Tuning a helical minibinder against a resolvase

The target was the N-terminal region of a resolvase from Pseudomonadota: MATFGYGRVSTGTQTTDNQRLELEQAGYQIEPDFWFADDGISGKVAASQRPAFKALLGQIRKGETLVVSKLDRLGRDAIDVLQTVRQLGERGIRVVVLQLGNTDLTAPAGKLLLSMLAAVAEMERDLLVERTQAGLARARVEGKTLGRPSKTTQDERTEIRRRMGAGESVSALARSYRVSRATICAIKACAG

The starting design was a 64-residue minibinder: MEELKKLFEEYMPFALYMLMKSIGPDVPEDEAEEYKRELREELEEIFEEFLEEEERRRRRRRRQ

Structure prediction before any mutation:
Amino acid sequence: MATFGYGRVSTGTQTTDNQRLELEQAGYQIEPDFWFADDGISGKVAASQRPAFKALLGQIRKGETLVVSKLDRLGRDAIDVLQTVRQLGERGIRVVVLQLGNTDLTAPAGKLLLSMLAAVAEMERDLLVERTQAGLARARVEGKTLGRPSKTTQDERTEIRRRMGAGESVSALARSYRVSRATICAIKACAG
Amino acid sequence: MEELKKLFEEYMPFALYMLMKSIGPDVPEDEAEEYKRELREELEEIFEEFLEEEERRRRRRRRQ
Repeated sequence: MATFGYGRVSTGTQTTDNQRLELEQAGYQIEPDFWFADDGISGKVAASQRPAFKALLGQIRKGETLVVSKLDRLGRDAIDVLQTVRQLGERGIRVVVLQLGNTDLTAPAGKLLLSMLAAVAEMERDLLVERTQAGLARARVEGKTLGRPSKTTQDERTEIRRRMGAGESVSALARSYRVSRATICAIKACAG
Repeated sequence: MEELKKLFEEYMPFALYMLMKSIGPDVPEDEAEEYKRELREELEEIFEEFLEEEERRRRRRRRQ
């Protein structure tokens, strides 16, 4: 069963040789035929679109191991990383990340880390939606700050502040009142 | 348990870094700090629940 290594550098950074050395210093001897590297590829490129990573995915088989130095080698964001790790796990491929103490993300002990990665991915998704809505809402608020009806009533804002003081999260309140996290944060700041 | 705590502590800075990249430069600092606090709280809750479940499994196995 082979161990594969993957490295990636963007334009203007060092070569992937440093990343290969990092894996070797951690005890992973990667044969040249199993070392894959994307030179000059931005971290914003989805993992499946990175040429060498795509080639690696076509060659690696069930029971084999992929080692990378950091999580961002596996995707452009938490959503992409989670999808990549889940796909590899479904194929029976082990995934090891040195950044996380040589943790095997596909082993049973990696279940905690996957749950935490999923939370980051969920927040990334929520932030994308909120940034789109906040742009529209911010323009409306700035144009009608005085005298504009709020998305929440005064009674609702009072209750939101009470629940915040009792320890409820911004996310829970946003879901409960069907408003953005930014709206909840504005209620906190304005009530000052 | 100590190994899981170490993994959690190593993951936290990475998670906050990923979040800061997703927030972007246009969000006011106070809103960004609230998002970071919220993520930290969510990750702490996930970790605490995981530890409690592991302790329940250990007690159950000891009785069997």

The binder laid two helices against a largely hydrophobic, helical surface of the target, running from about P108 to L127 and flanked by L71, A78 and a loop at Q99 to G101. Every residue numbered above 64 belongs to the target, and every replacement was made in the binder. Nothing was measured in a lab: both the structures and the effects on binding were computed.

The first mutant was L4→M, and the prediction was no real change in binding. Near the start of helix 1, leucine had rested against target L112, whereas methionine met A109. One nonpolar contact was traded for another, and the starting design was kept.

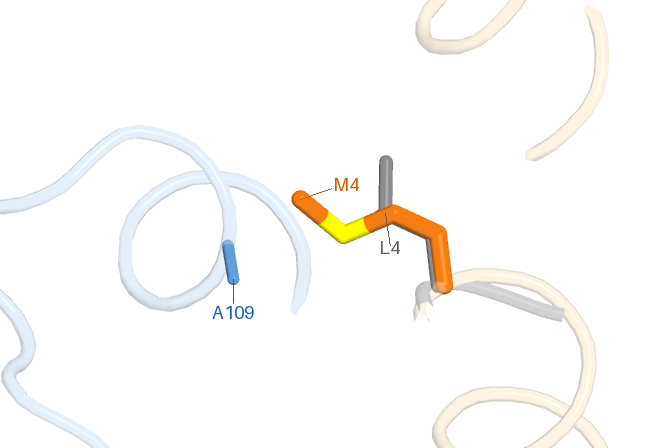
L4→M beside target A109, with the old side chain gray, the new one orange and target residues blue. Each close-up shows one of several predicted models, with close polar atoms joined by dashes; the description keeps to bonds found in a majority of the models.

Set against the starting design, E38→F was predicted to bind about equally well. This helix 2 glutamate had hydrogen-bonded to target S171 and formed a salt bridge with R181. Phenylalanine could do neither, but it kept a contact with M123 and added V170 and C185. Nonpolar packing may have offset the lost polar bonds. The replacement was not retained.

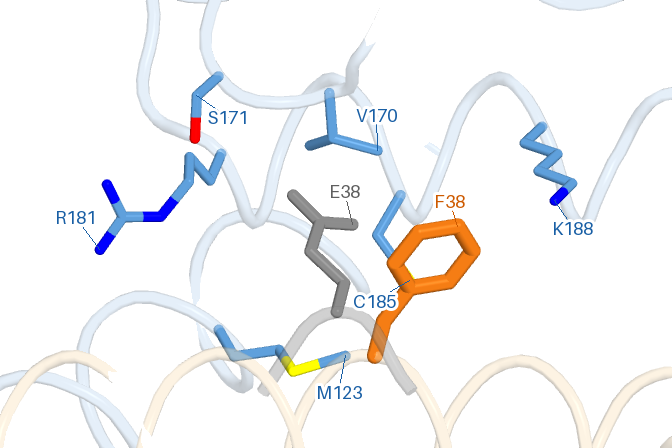
E38→F with target M123, V170, S171, R181, C185 and K188.

Predicted affinity for L4→Y went up. Tyrosine left target L112 for A109, and the backbone of binder I23 gained a hydrogen bond to target R131. Methionine had also reached A109 without benefit, so that partner alone cannot explain the gain; perhaps a broad ring covers the small alanine better. This became the best design so far.

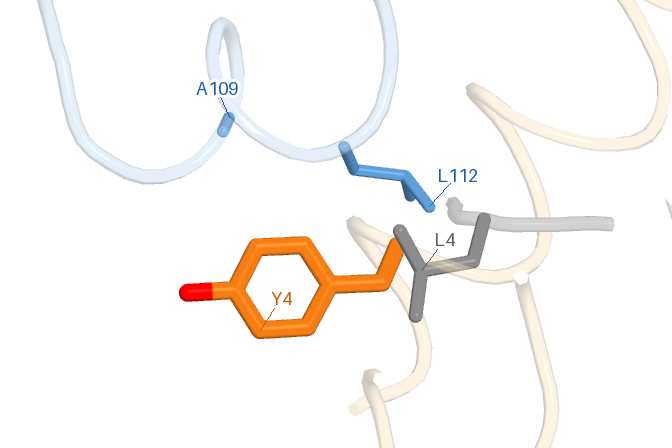
L4→Y with target A109 and L112.

Next came F14→E + Y35→R, with binding predicted to stay much the same. In helix 1, F14 had touched target L71 and Q99, while glutamate found no stable partner. In helix 2, arginine kept the tyrosine's contact with target L127 but lost its hydrogen bond to E130. The binder shifted, and its M12 reached target L112 and L113, possibly making up for the losses. Neither replacement was kept.

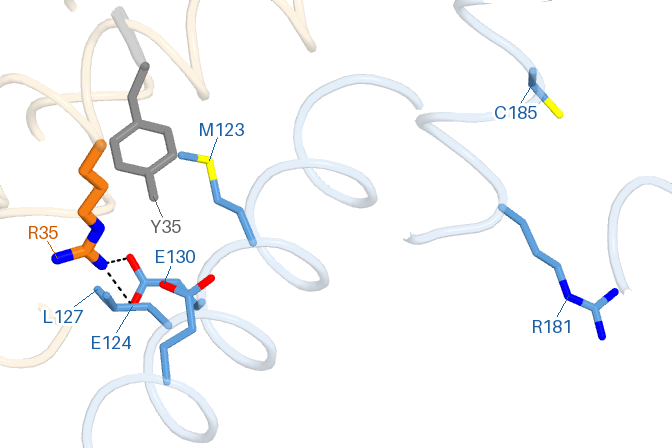
Y35→R with target M123, E124, L127, E130, R181 and C185.

Compared with the best design so far, Y11→M bound more tightly in the prediction. This helix 1 position sat among target L100, L113, M116 and L117. Methionine kept all four and added L71, although it gave up the tyrosine's hydrogen bond to the L117 backbone. A flexible nonpolar chain probably fitted this leucine-rich hollow better than a rigid ring with a hydroxyl group. M11 was carried forward.

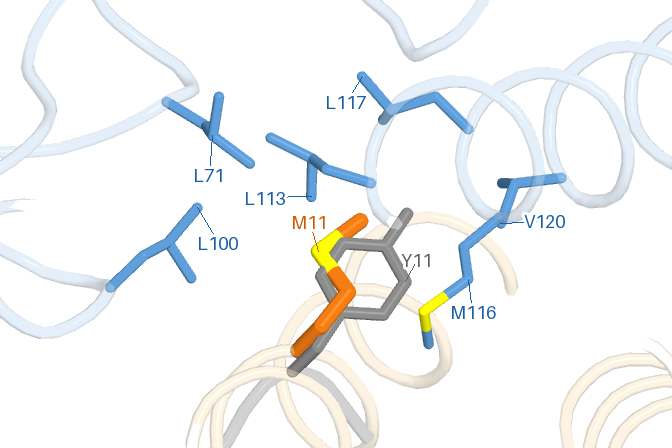
Y11→M with target L71, L100, L113, M116, L117 and V120.

Predicted affinity for L39→Y fell sharply. In helix 2, leucine had nestled against target A119, V120 and M123, but tyrosine touched only M123 and L127. The binder moved, separating its L7, L43 and I46 from target A109, M116 and S115, respectively. The ring was probably too large for the space, and leucine stayed.

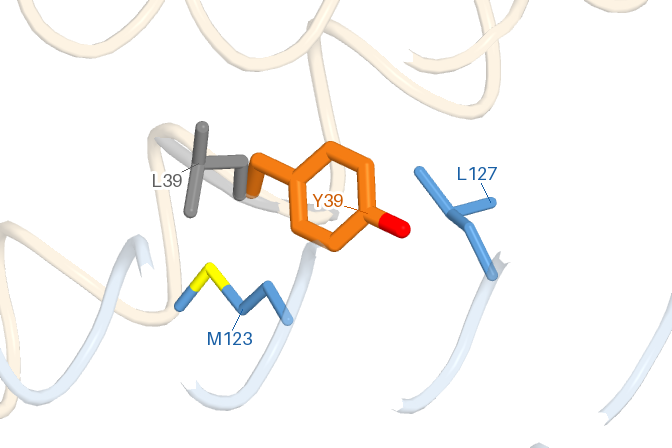
L39→Y with target M123 and L127, the old binder overlaid on the new pose.

For L39→Y + F50→L, the prediction was weaker binding. Y39 again lost target A119 and V120, and the binder again shifted. Further along helix 2, L50 met target S115 and M116, where phenylalanine had met L112. The drop was milder than with L39→Y alone, suggesting that the smaller residue at 50 partly accommodated the altered pose. The pair was discarded.

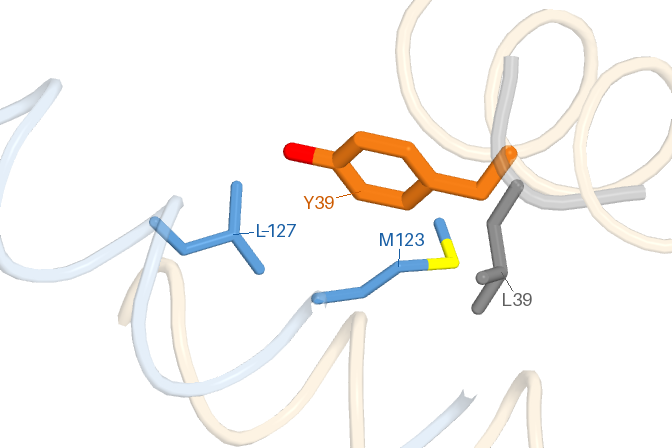
L39→Y in the double mutant with target M123 and L127, the old binder overlaid on the new pose.

Against the best design so far, I46→Y was predicted to bind far more weakly. Isoleucine in helix 2 had packed against target S115, and tyrosine lay against A119 instead. That exchange hardly explains so large a loss, though a bulky ring may fit poorly where two helices approach closely. Isoleucine was retained.

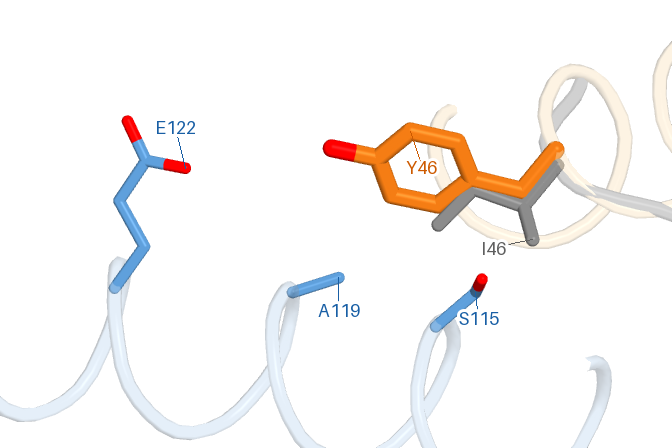
I46→Y with target S115, A119 and E122, the old binder overlaid on the new pose.

Predicted affinity for L39→Q + E42→Q went down. Q42 touched target M123 and removed a negative charge near E122, which in principle should ease repulsion. Q39, however, lost target A119 and V120, and as the binder shifted, its M11 lost target L71 and L117. A polar amide in a hydrophobic site is a plausible cause, but the two replacements were not tested separately. Both were dropped.

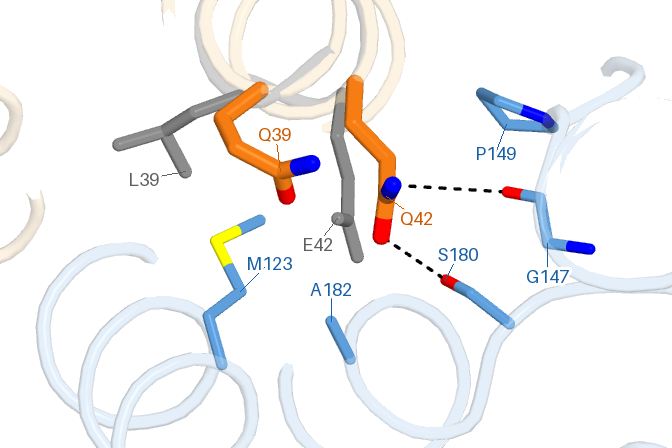
L39→Q + E42→Q with target M123, G147, P149, S180 and A182, the old binder overlaid on the new pose.

With E10→R, the prediction was stronger binding. The helix 1 glutamate had only grazed the target loop at Q99 to G101, whereas arginine packed against L100. No salt bridge appeared, so the benefit may have come from arginine's long hydrocarbon stem. Elsewhere, binder F14 gained target D72 and binder M18 lost target A78. This became the best design so far.

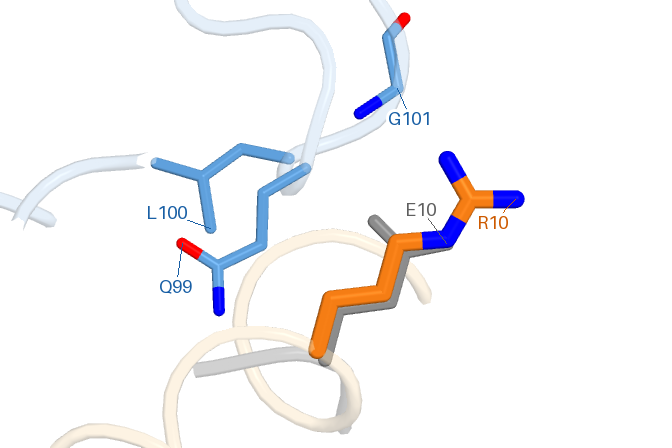
E10→R with target Q99, L100 and G101.

Beside that design, F50→V was predicted to bind about the same. Valine still reached target L112, which binder Y4 now touched as well. An aromatic ring seemed unnecessary here, but the mutant offered no advantage and F50 stayed.

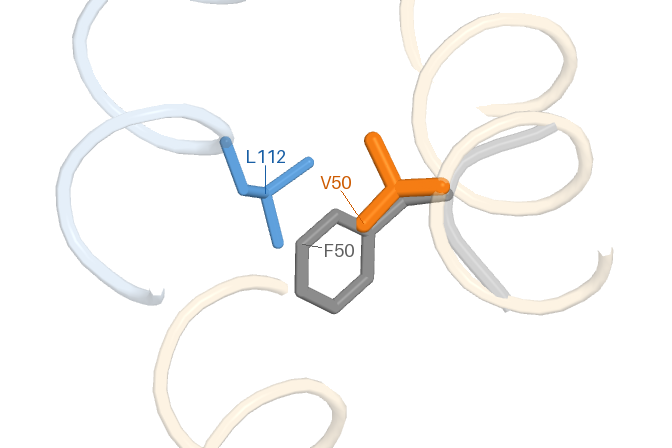
F50→V with target L112, the old binder overlaid on the new pose.

Predicted affinity for F14→T was essentially unchanged. Threonine kept target L71 and lost D72, while binder M18, a helical turn away, exchanged target D77 for A78 and L117. That repacking may have compensated for the smaller side chain. The replacement was not adopted.

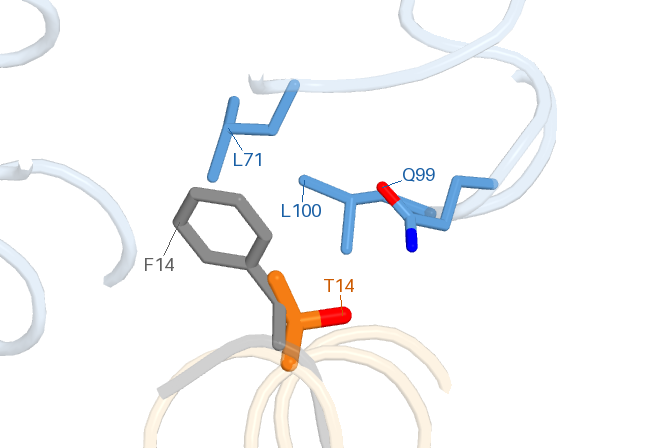
F14→T with target L71, Q99 and L100, the old binder overlaid on the new pose.

For S22→A + V27→A, the prediction was again little change in binding. Late in helix 1, serine had only brushed target E124, L127 and R131. Alanine hydrogen-bonded to R131 through its backbone, which requires no particular side chain. Position 27, in the binder's loop, had no lasting target contact before or after. The pair was set aside.

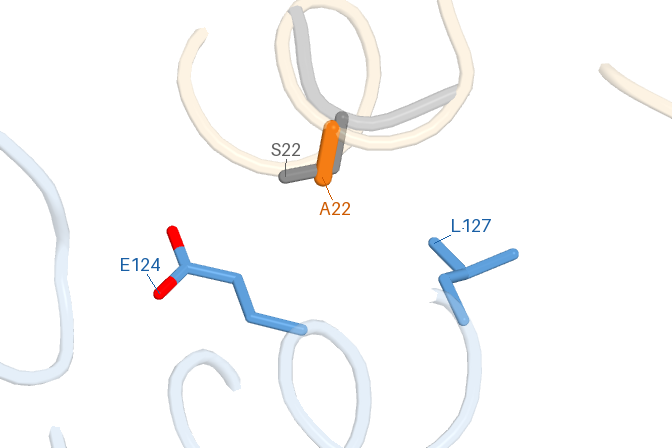
S22→A with target E124 and L127, the old binder overlaid on the new pose.

Relative to the best design so far, F14→L + S22→A was predicted to bind more tightly. Leucine faced target Q99 and L100 in place of L71 and D72, and alanine settled against E124. The binder shifted, bringing its M18 onto target A78 and L117. Helix 1 may have seated better with these smaller side chains. S22→A had made little difference in its earlier pairing, but F14→L was never tried alone, so the gain belongs to the pair. Both were carried forward.

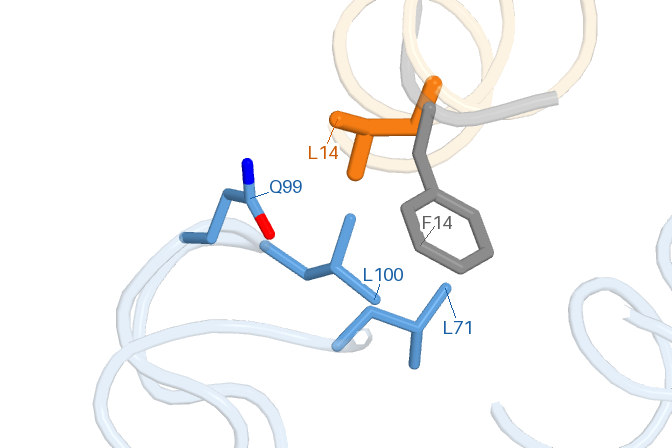
F14→L with target L71, Q99 and L100, the old binder overlaid on the new pose.

Predicted affinity for Y35→R held about level. Arginine kept target L127, lost M123 and formed a salt bridge with E130. An exposed ion pair competes with water and may merely have repaid the lost packing. Tyrosine stayed.

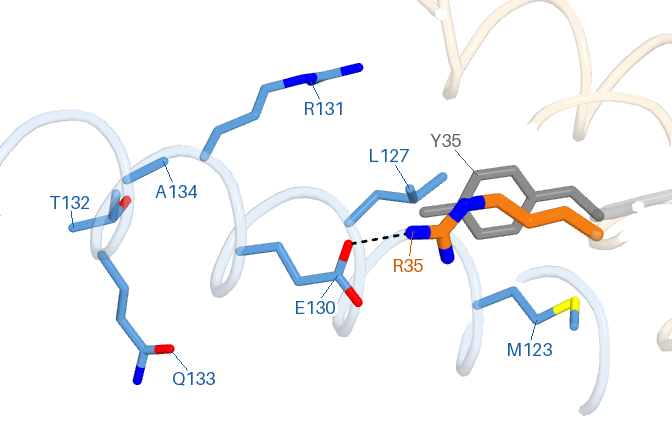
Y35→R with target M123, L127, E130, R131, T132, Q133 and A134.

For L7→Y + E42→V, the prediction was much weaker binding. In helix 1, L7 had fitted among target L100, A109 and L112; in helix 2, E42 had touched target A119 and lain near E122. The mutant could not be placed reliably on the target, so its contacts are unknown. Tyrosine may have crowded the site, or valine, a poor helix former, may have disturbed helix 2. Neither was kept.

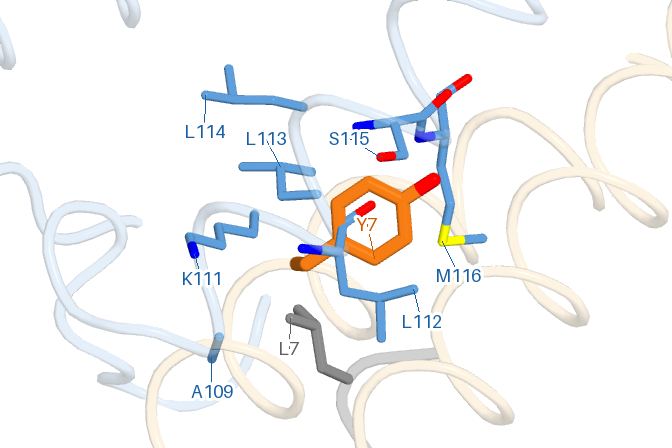
L7→Y with target A109 and K111 to M116, the mutant overlaid on the earlier design's pose.

The best design overall carried L4→Y + E10→R + Y11→M + F14→L + S22→A. Its interface was modelled with confidence, and it was predicted to bind far better than the starting design.

Its sequence was: MEEYKKLFERMMPLALYMLMKAIGPDVPEDEAEEYKRELREELEEIFEEFLEEEERRRRRRRRQ

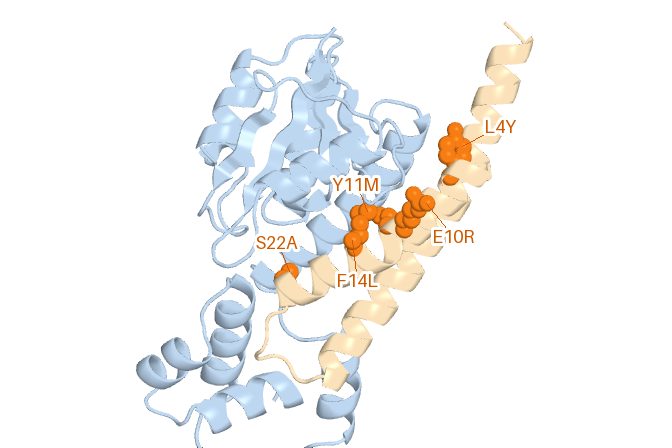
The final complex, with the target pale blue, the binder pale orange and side chains that differ from the start as orange spheres.

For this target, the predictions favor a closely fitted, mostly nonpolar face on both binder helices. On helix 1, they favor tyrosine at 4 over target A109, arginine at 10 against L100, and flexible methionine at 11 among L71, L100, L113, M116 and L117. L14 and A22 were favored as a pair, with L7, F8, M18 and L19 completing that face. On helix 2, they favor leucine at 39 against target A119, V120 and M123, and isoleucine at 46 against S115, supported by L43 on target M116 and F47 on L112. Positions 14, 35, 38 and 50 tolerated quite different side chains, and a new salt bridge at 35 brought no predicted gain. The changes to avoid are tyrosine at 39 or 46 and the combinations L39→Q + E42→Q and L7→Y + E42→V.